# Mutating a helical minibinder against a pentapeptide repeat protein

A glutamate flanked by arginines sits on the surface of our target, a pentapeptide repeat protein from Nitrospina. The same site includes several serines, a valine and a histidine, so a binder meets charged, polar and nonpolar groups in close succession.

Target sequence: MNSNWTRETIEASKGALQKANLFGQKLEGADLKGGDLTEANLRKAKLMQAHLENAKLVRASLSTVDFTGAFLMNADLSRAECIGTNFTEADLTGVNFDRASVSKAKFDGANLSGADMTHIVNLTSQQVQSAKIDRTTKLPHYLRAKWISETEFECHDSVRRIDDNREA

The binder has 78 residues and lays two helices against this site.

Starting sequence: MKKMTKKEKRKFKRALYKEINELFEMIEALDEMQDKLEEQAQKSKDSSELKKQAGALKDVQKAIRKEIDKLFELIEAI

A model of the two together, with the target as the first chain:
Amino acid sequence: MNSNWTRETIEASKGALQKANLFGQKLEGADLKGGDLTEANLRKAKLMQAHLENAKLVRASLSTVDFTGAFLMNADLSRAECIGTNFTEADLTGVNFDRASVSKAKFDGANLSGADMTHIVNLTSQQVQSAKIDRTTKLPHYLRAKWISETEFECHDSVRRIDDNREA
Amino acid sequence: MKKMTKKEKRKFKRALYKEINELFEMIEALDEMQDKLEEQAQKSKDSSELKKQAGALKDVQKAIRKEIDKLFELIEAI
Repeated sequence: MNSNWTRETIEASKGALQKANLFGQKLEGADLKGGDLTEANLRKAKLMQAHLENAKLVRASLSTVDFTGAFLMNADLSRAECIGTNFTEADLTGVNFDRASVSKAKFDGANLSGADMTHIVNLTSQQVQSAKIDRTTKLPHYLRAKWISETEFECHDSVRRIDDNREA
Repeated sequence: MKKMTKKEKRKFKRALYKEINELFEMIEALDEMQDKLEEQAQKSKDSSELKKQAGALKDVQKAIRKEIDKLFELIEAI
């Protein structure tokens, strides 16, 4: 912690929050648009419905953050640590998740249209299936989307082409 | 590095992603230890040793993140 941040000082300082310790902060609905939270510690923060459009969250510690319904359009979450992070119903359109870890993160109803998940770590087919994607969404090599219609898809592990050949 | 088949590249990348995931799990475990140390330091009148331990955990996490970066560089090279 444990600087004495308030919501008001956090919002006023949003362009200069690099490496800030924001552990457990209550930031529901906060205005953090375009903020620089590079390497910030936001673990366990409450950011439901917060505005983080275009924010830099590169290498941020986001484990167990509550982003329910948050607006993260075009945010940079590359290399972020999102273990157990709740993105339920979040707008993640165009988010950069490259090299981020999302073990146990919740994506139910999230919008991942246009997101870059090329090198995302530990994303499951179930996590993708629970979300919305489009044809511009970049999935990691270990997942594949099979499109049934313009809006319907099935996400699968790419393991059936994995070259152990099931030979046994 | 030897020339690898397409099949061998996929296997190798899968192994590297598994290793990266384990490294992220280590960072999370160290974060939990750091949370406990910081909580104890707030309750202690003599917190200097706890702060040294928290700093050492941050140094270990930094080293782990550098290793993750190296593994991603390897994934992109193959």

All structures and effects described here are computed rather than measured, each effect coming from a comparison of predicted interfaces. Each design is made from the best sequence so far, called the parent sequence, and compared with it.

## F72M

The mutation F72M, in binder helix 2, is predicted to weaken binding. Phe72 rests against the target's Arg99, His119 and Val121, whereas methionine keeps only the contact with Arg99. A broad, flat ring probably spans this patch better than a narrow, flexible chain. Phe72 stays.

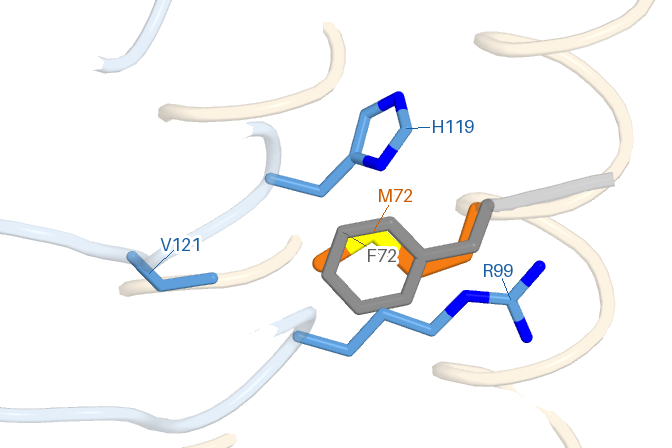
F72M, with the old side chain in gray, the new one in orange, and target residues Arg99, His119 and Val121 in blue. Dashes in these pictures mark polar contacts in a single prediction; only those that persist from model to model count as bonds in the text.

## E38S

In helix 1, E38S is predicted to be neutral. Glu38 forms a hydrogen bond to the backbone of the target's Met1, while serine finds no lasting partner. The bond from binder Glu28 to target Ser63 also disappears. Chain ends are often mobile, which may make a bond to Met1 worth little. The parent sequence is unchanged.

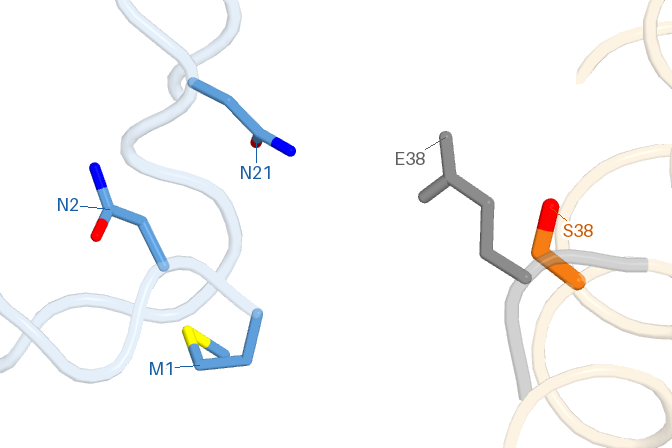
E38S beside target residues Met1, Asn2 and Asn21.

## N21D

A predicted loss follows from N21D in helix 1. The binder's Asn21 lies against the target's Asn122 and forms a hydrogen bond with it. Aspartate does the same, so the contacts do not explain the result, although partly burying a new charge could carry a cost. The asparagine is kept.

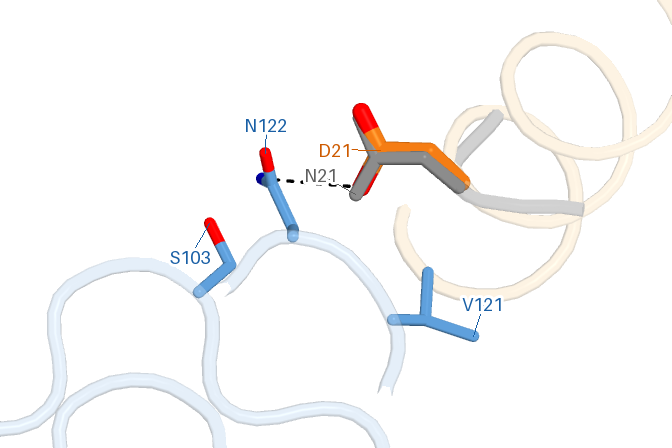
N21D with the target's Ser103, Val121 and Asn122.

## R65Y

The helix 2 mutation R65Y is predicted to diminish binding sharply. Arg65 forms a salt bridge with the target's Glu81, the glutamate among the arginines. Tyrosine only grazes Glu81 and its neighbors Arg59 and Arg79, and the binder's Glu28 now lies close to Glu81. An attraction thus appears to give way to a repulsion, and the design is set aside.

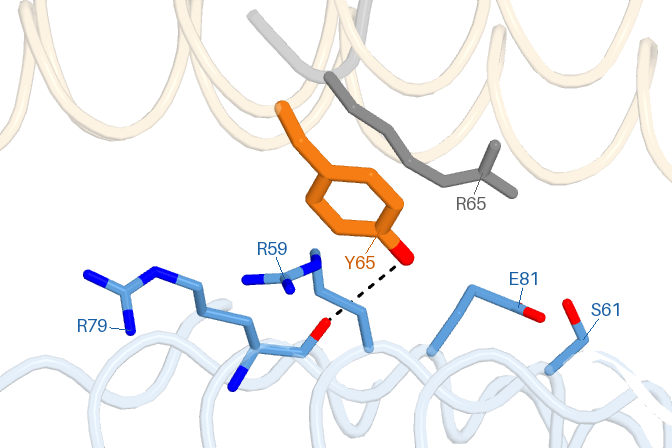
R65Y near Arg59, Ser61, Arg79 and Glu81 of the target.

## R14K

Predicted binding is essentially unchanged by R14K in helix 1. Arg14 leans on the target's Ile162, while lysine makes only a glancing contact with target Asn165. The Ile162 contact seems to contribute little from this position, at least when the positive charge is preserved. The parent sequence retains Arg14.

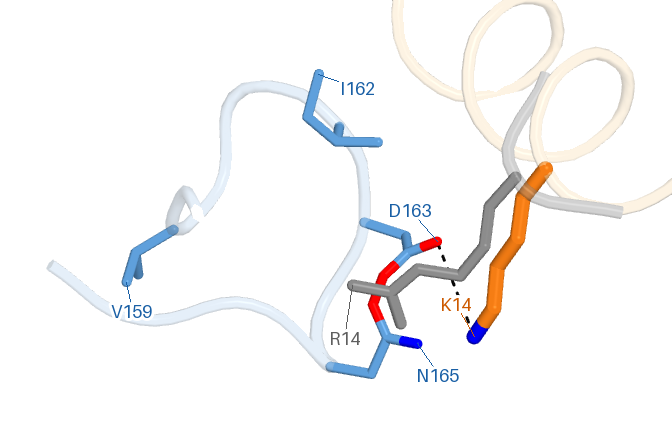
R14K with target residues Val159, Ile162, Asp163 and Asn165.

## R65S

R65S is predicted to be deleterious. Serine is short and uncharged, and the salt bridge to target Glu81 vanishes with no stable contact in its place. Elsewhere, binder Ile27 settles against Glu81 and binder Glu38 gains a hydrogen bond to the target's Asn21, but these additions apparently fail to compensate. Arg65 remains.

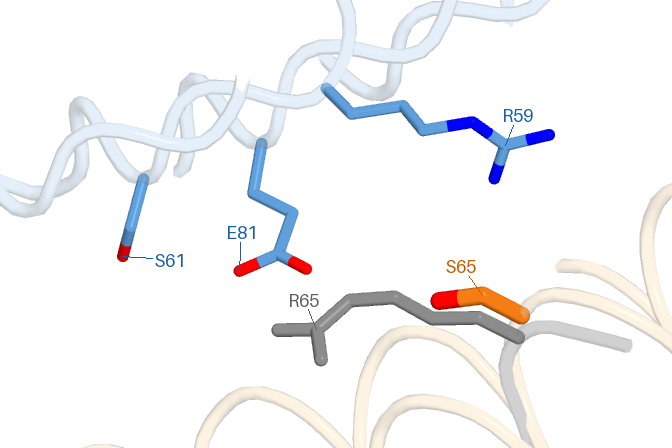
R65S and the target's Arg59, Ser61 and Glu81.

## F72I

With F72I, the design suffers a large predicted loss. Isoleucine still meets the target's Arg99 and His119 but, unlike phenylalanine, misses Val121. The binder's Tyr17 loses its own contact with that valine too. Since methionine also misses Val121, hydrophobicity alone seems insufficient here, and the reach and shape of the ring probably matter. The mutation is dropped.

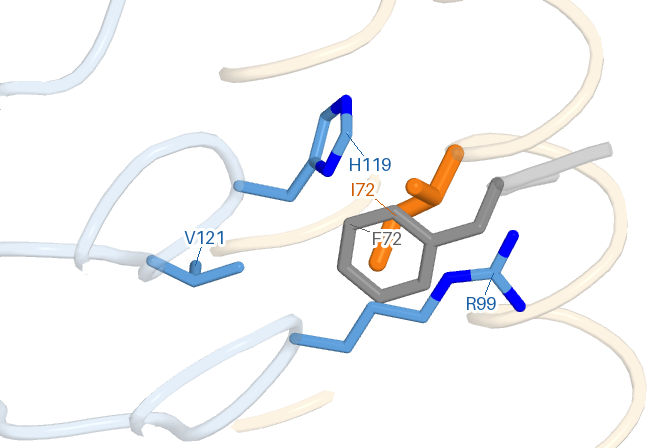
F72I alongside target residues Arg99, His119 and Val121.

## F24W

Enlarging a helix 1 ring through F24W is predicted to weaken binding. Tryptophan touches the same target residues as phenylalanine: Glu81, Ser101 and Val121. However, the binder shifts on the target, and its Glu28 trades a hydrogen bond with Ser63 for a salt bridge with target Lys104. The larger ring may fit only by displacing the helix. Phe24 is retained.

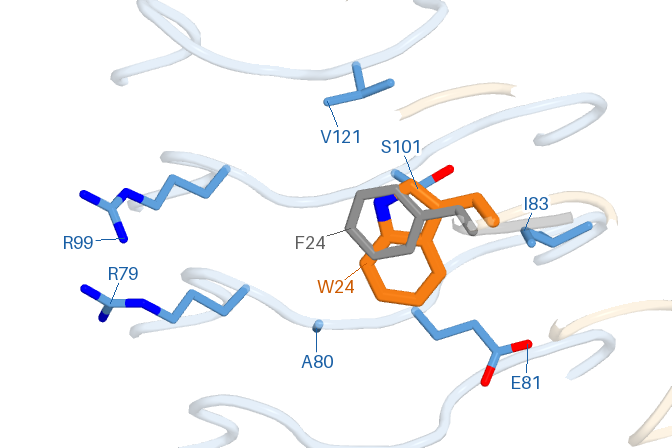
F24W among target residues including Glu81, Ile83, Ser101 and Val121.

## R65M

R65M is predicted to be strongly deleterious. Methionine lies against target Glu81 but cannot form arginine's salt bridge. The binder moves, and its Tyr17, Phe24 and Glu28 lose their respective contacts with the target's Val121, Glu81 and Ser63. New salt bridges join binder Glu28 to target Lys104 and binder Glu39 to target Lys44, without rescuing the design.

Aromatic, small polar and long nonpolar replacements all fare worse than Arg65, which suggests that its positive charge is the important feature. The arginine stays.

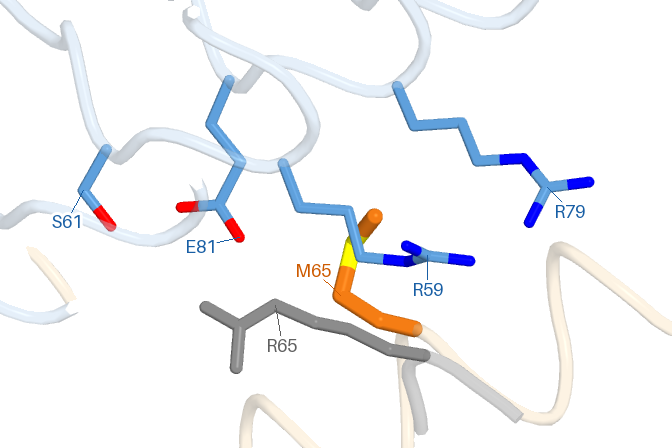
R65M with Arg59, Ser61, Arg79 and Glu81 of the target.

## N21Y

The design carrying N21Y shows a predicted loss. Tyrosine preserves the packing against target Asn122 but gives up the hydrogen bond. Taken with N21D, this suggests a preference for a compact, neutral amide, since aspartate matches only its size and tyrosine only its neutrality. The binder keeps Asn21.

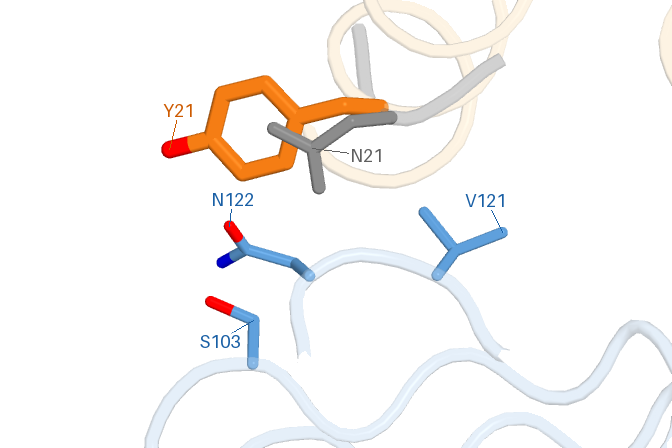
N21Y next to target residues Ser103, Val121 and Asn122.

## E28N

In helix 1, E28N is predicted to strengthen binding. Glu28 contacts the target's Ile83 and forms a hydrogen bond with its Ser63, while asparagine keeps only the Ile83 contact. The contacts alone do not account for the gain. One possibility is that removing a negative charge eases the approach to target Glu81. This design becomes the parent sequence.

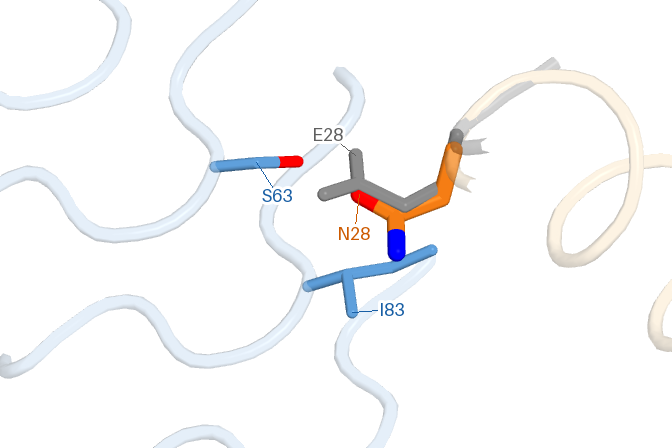
E28N with the target's Ser63 and Ile83.

## K7R

Adding K7R, near the start of helix 1, is predicted to be neutral. Lys7 just brushes the target's Ile162, and arginine extends this light contact to Asp163 and Asp164. No salt bridge forms with either target aspartate, which may be why the exchange matters so little. It is not carried forward.

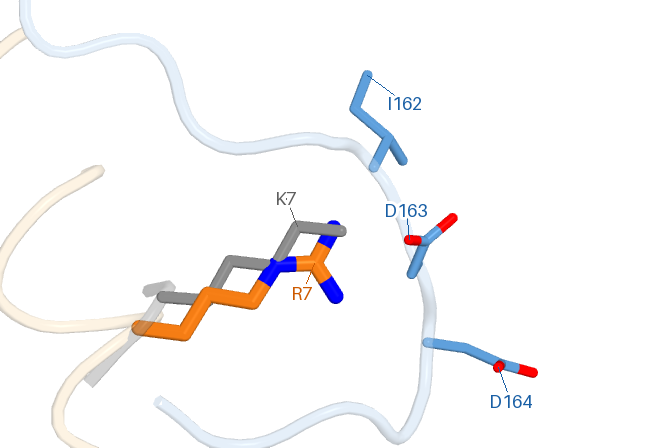
K7R beside target residues Ile162, Asp163 and Asp164.

## I75V

Neither a gain nor a loss is predicted for I75V in helix 2. Both side chains merely skim the target's His119, so the deleted carbon probably does little at the interface. Elsewhere, binder Lys13 gains a contact with target His141, while binder Asn21 loses one with target Val121. The parent sequence keeps Ile75.

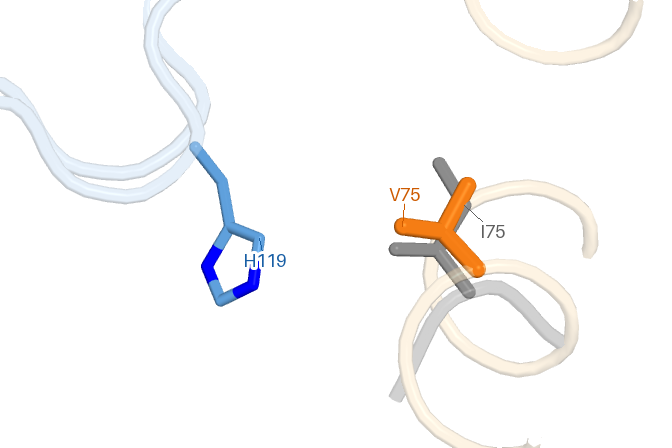
I75V and His119 of the target.

## D35W

The helix 1 mutation D35W is predicted to diminish binding. Asp35 sits against the target's Phe23 and forms a salt bridge with its Arg43. Tryptophan contacts both, but the charge pairing is gone. Binder Asp31 also ceases to lie near the like charge of target Glu81, yet this relief and the new packing seem unable to replace the salt bridge. Asp35 is kept.

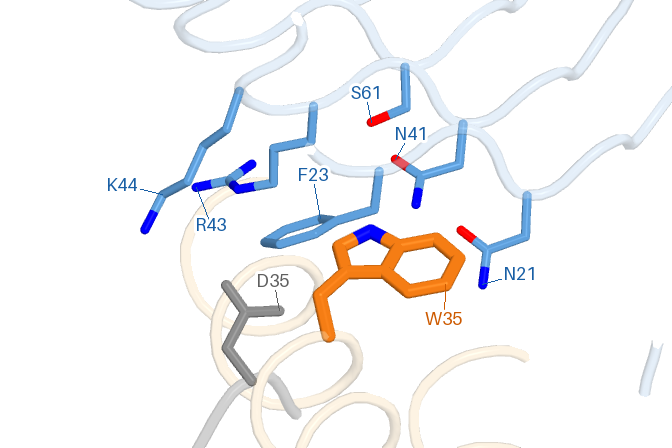
D35W among target residues including Phe23, Asn41 and Arg43.

## D31G

Removing a helix 1 side chain with D31G is predicted to boost binding. Asp31 has mixed surroundings: it rests on target Arg43 and forms a salt bridge with it, but also lies near the negative Glu81. Glycine hardly reaches Arg43 and carries no charge to oppose Glu81. Meanwhile, the binder's Asn28, Asp35 and Glu38 gain hydrogen bonds to the target's Ser63, Asn41 and Asn21, respectively.

Glycine usually destabilizes a helix, but here reduced repulsion and better seating of neighboring residues may outweigh both that cost and the lost salt bridge. D31G joins the parent sequence.

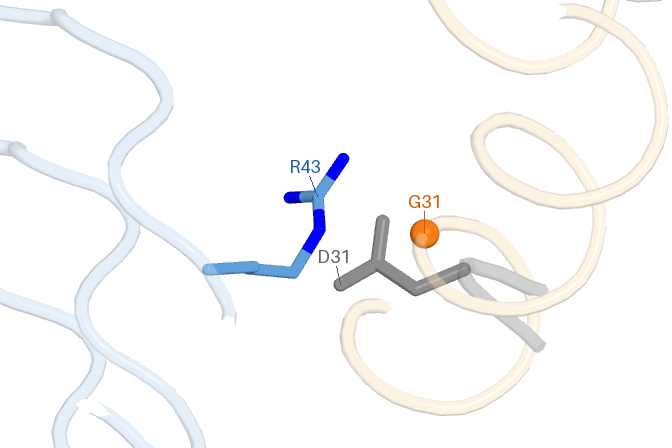
D31G with target residue Arg43.

## E28N/D31G and what the target favors

The best design overall is E28N/D31G. It is predicted to bind more strongly than the starting sequence, and its interface is modelled with confidence.

Final sequence: MKKMTKKEKRKFKRALYKEINELFEMINALGEMQDKLEEQAQKSKDSSELKKQAGALKDVQKAIRKEIDKLFELIEAI

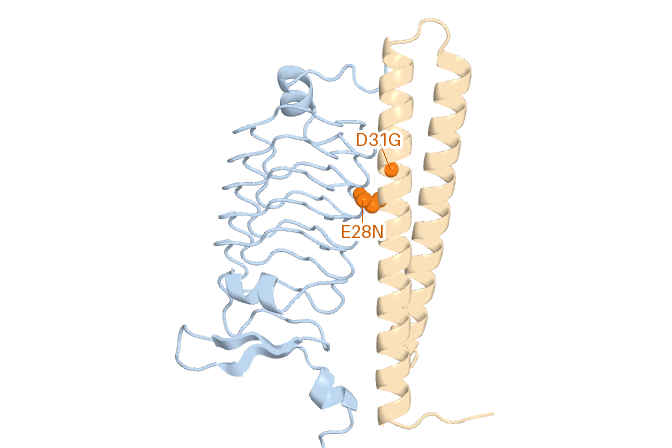
The final complex, with the target in pale blue, the binder in pale orange, and the mutated positions of E28N/D31G as orange spheres.

The predictions favor a nonpolar cluster around the target's Val121, supplied by binder Tyr17, Ile20, Phe24 and Phe72. Shape appears to matter, as phenylalanine is preferred to tryptophan at position 24 and to methionine or isoleucine at position 72. Beside this cluster, binder position 21 favors asparagine over an acid or a bulky ring.

They also favor matched charges, with binder Arg65 facing target Glu81 and binder Asp35 facing target Arg43. In the model, binder Asp69 pairs with target Arg59 and Arg79, and binder Glu76 with target Arg99, although no mutation tests these pairs. Binder positions 7, 14, 38 and 75 each tolerate the one substitution tried.

Although the site is rich in arginine, acids do not suit every part of it: the predictions prefer neutral asparagine at binder position 28 and glycine at 31. They argue against placing negative charge near the target's Glu81, removing its arginine partner, or reshaping the rings that cover Val121.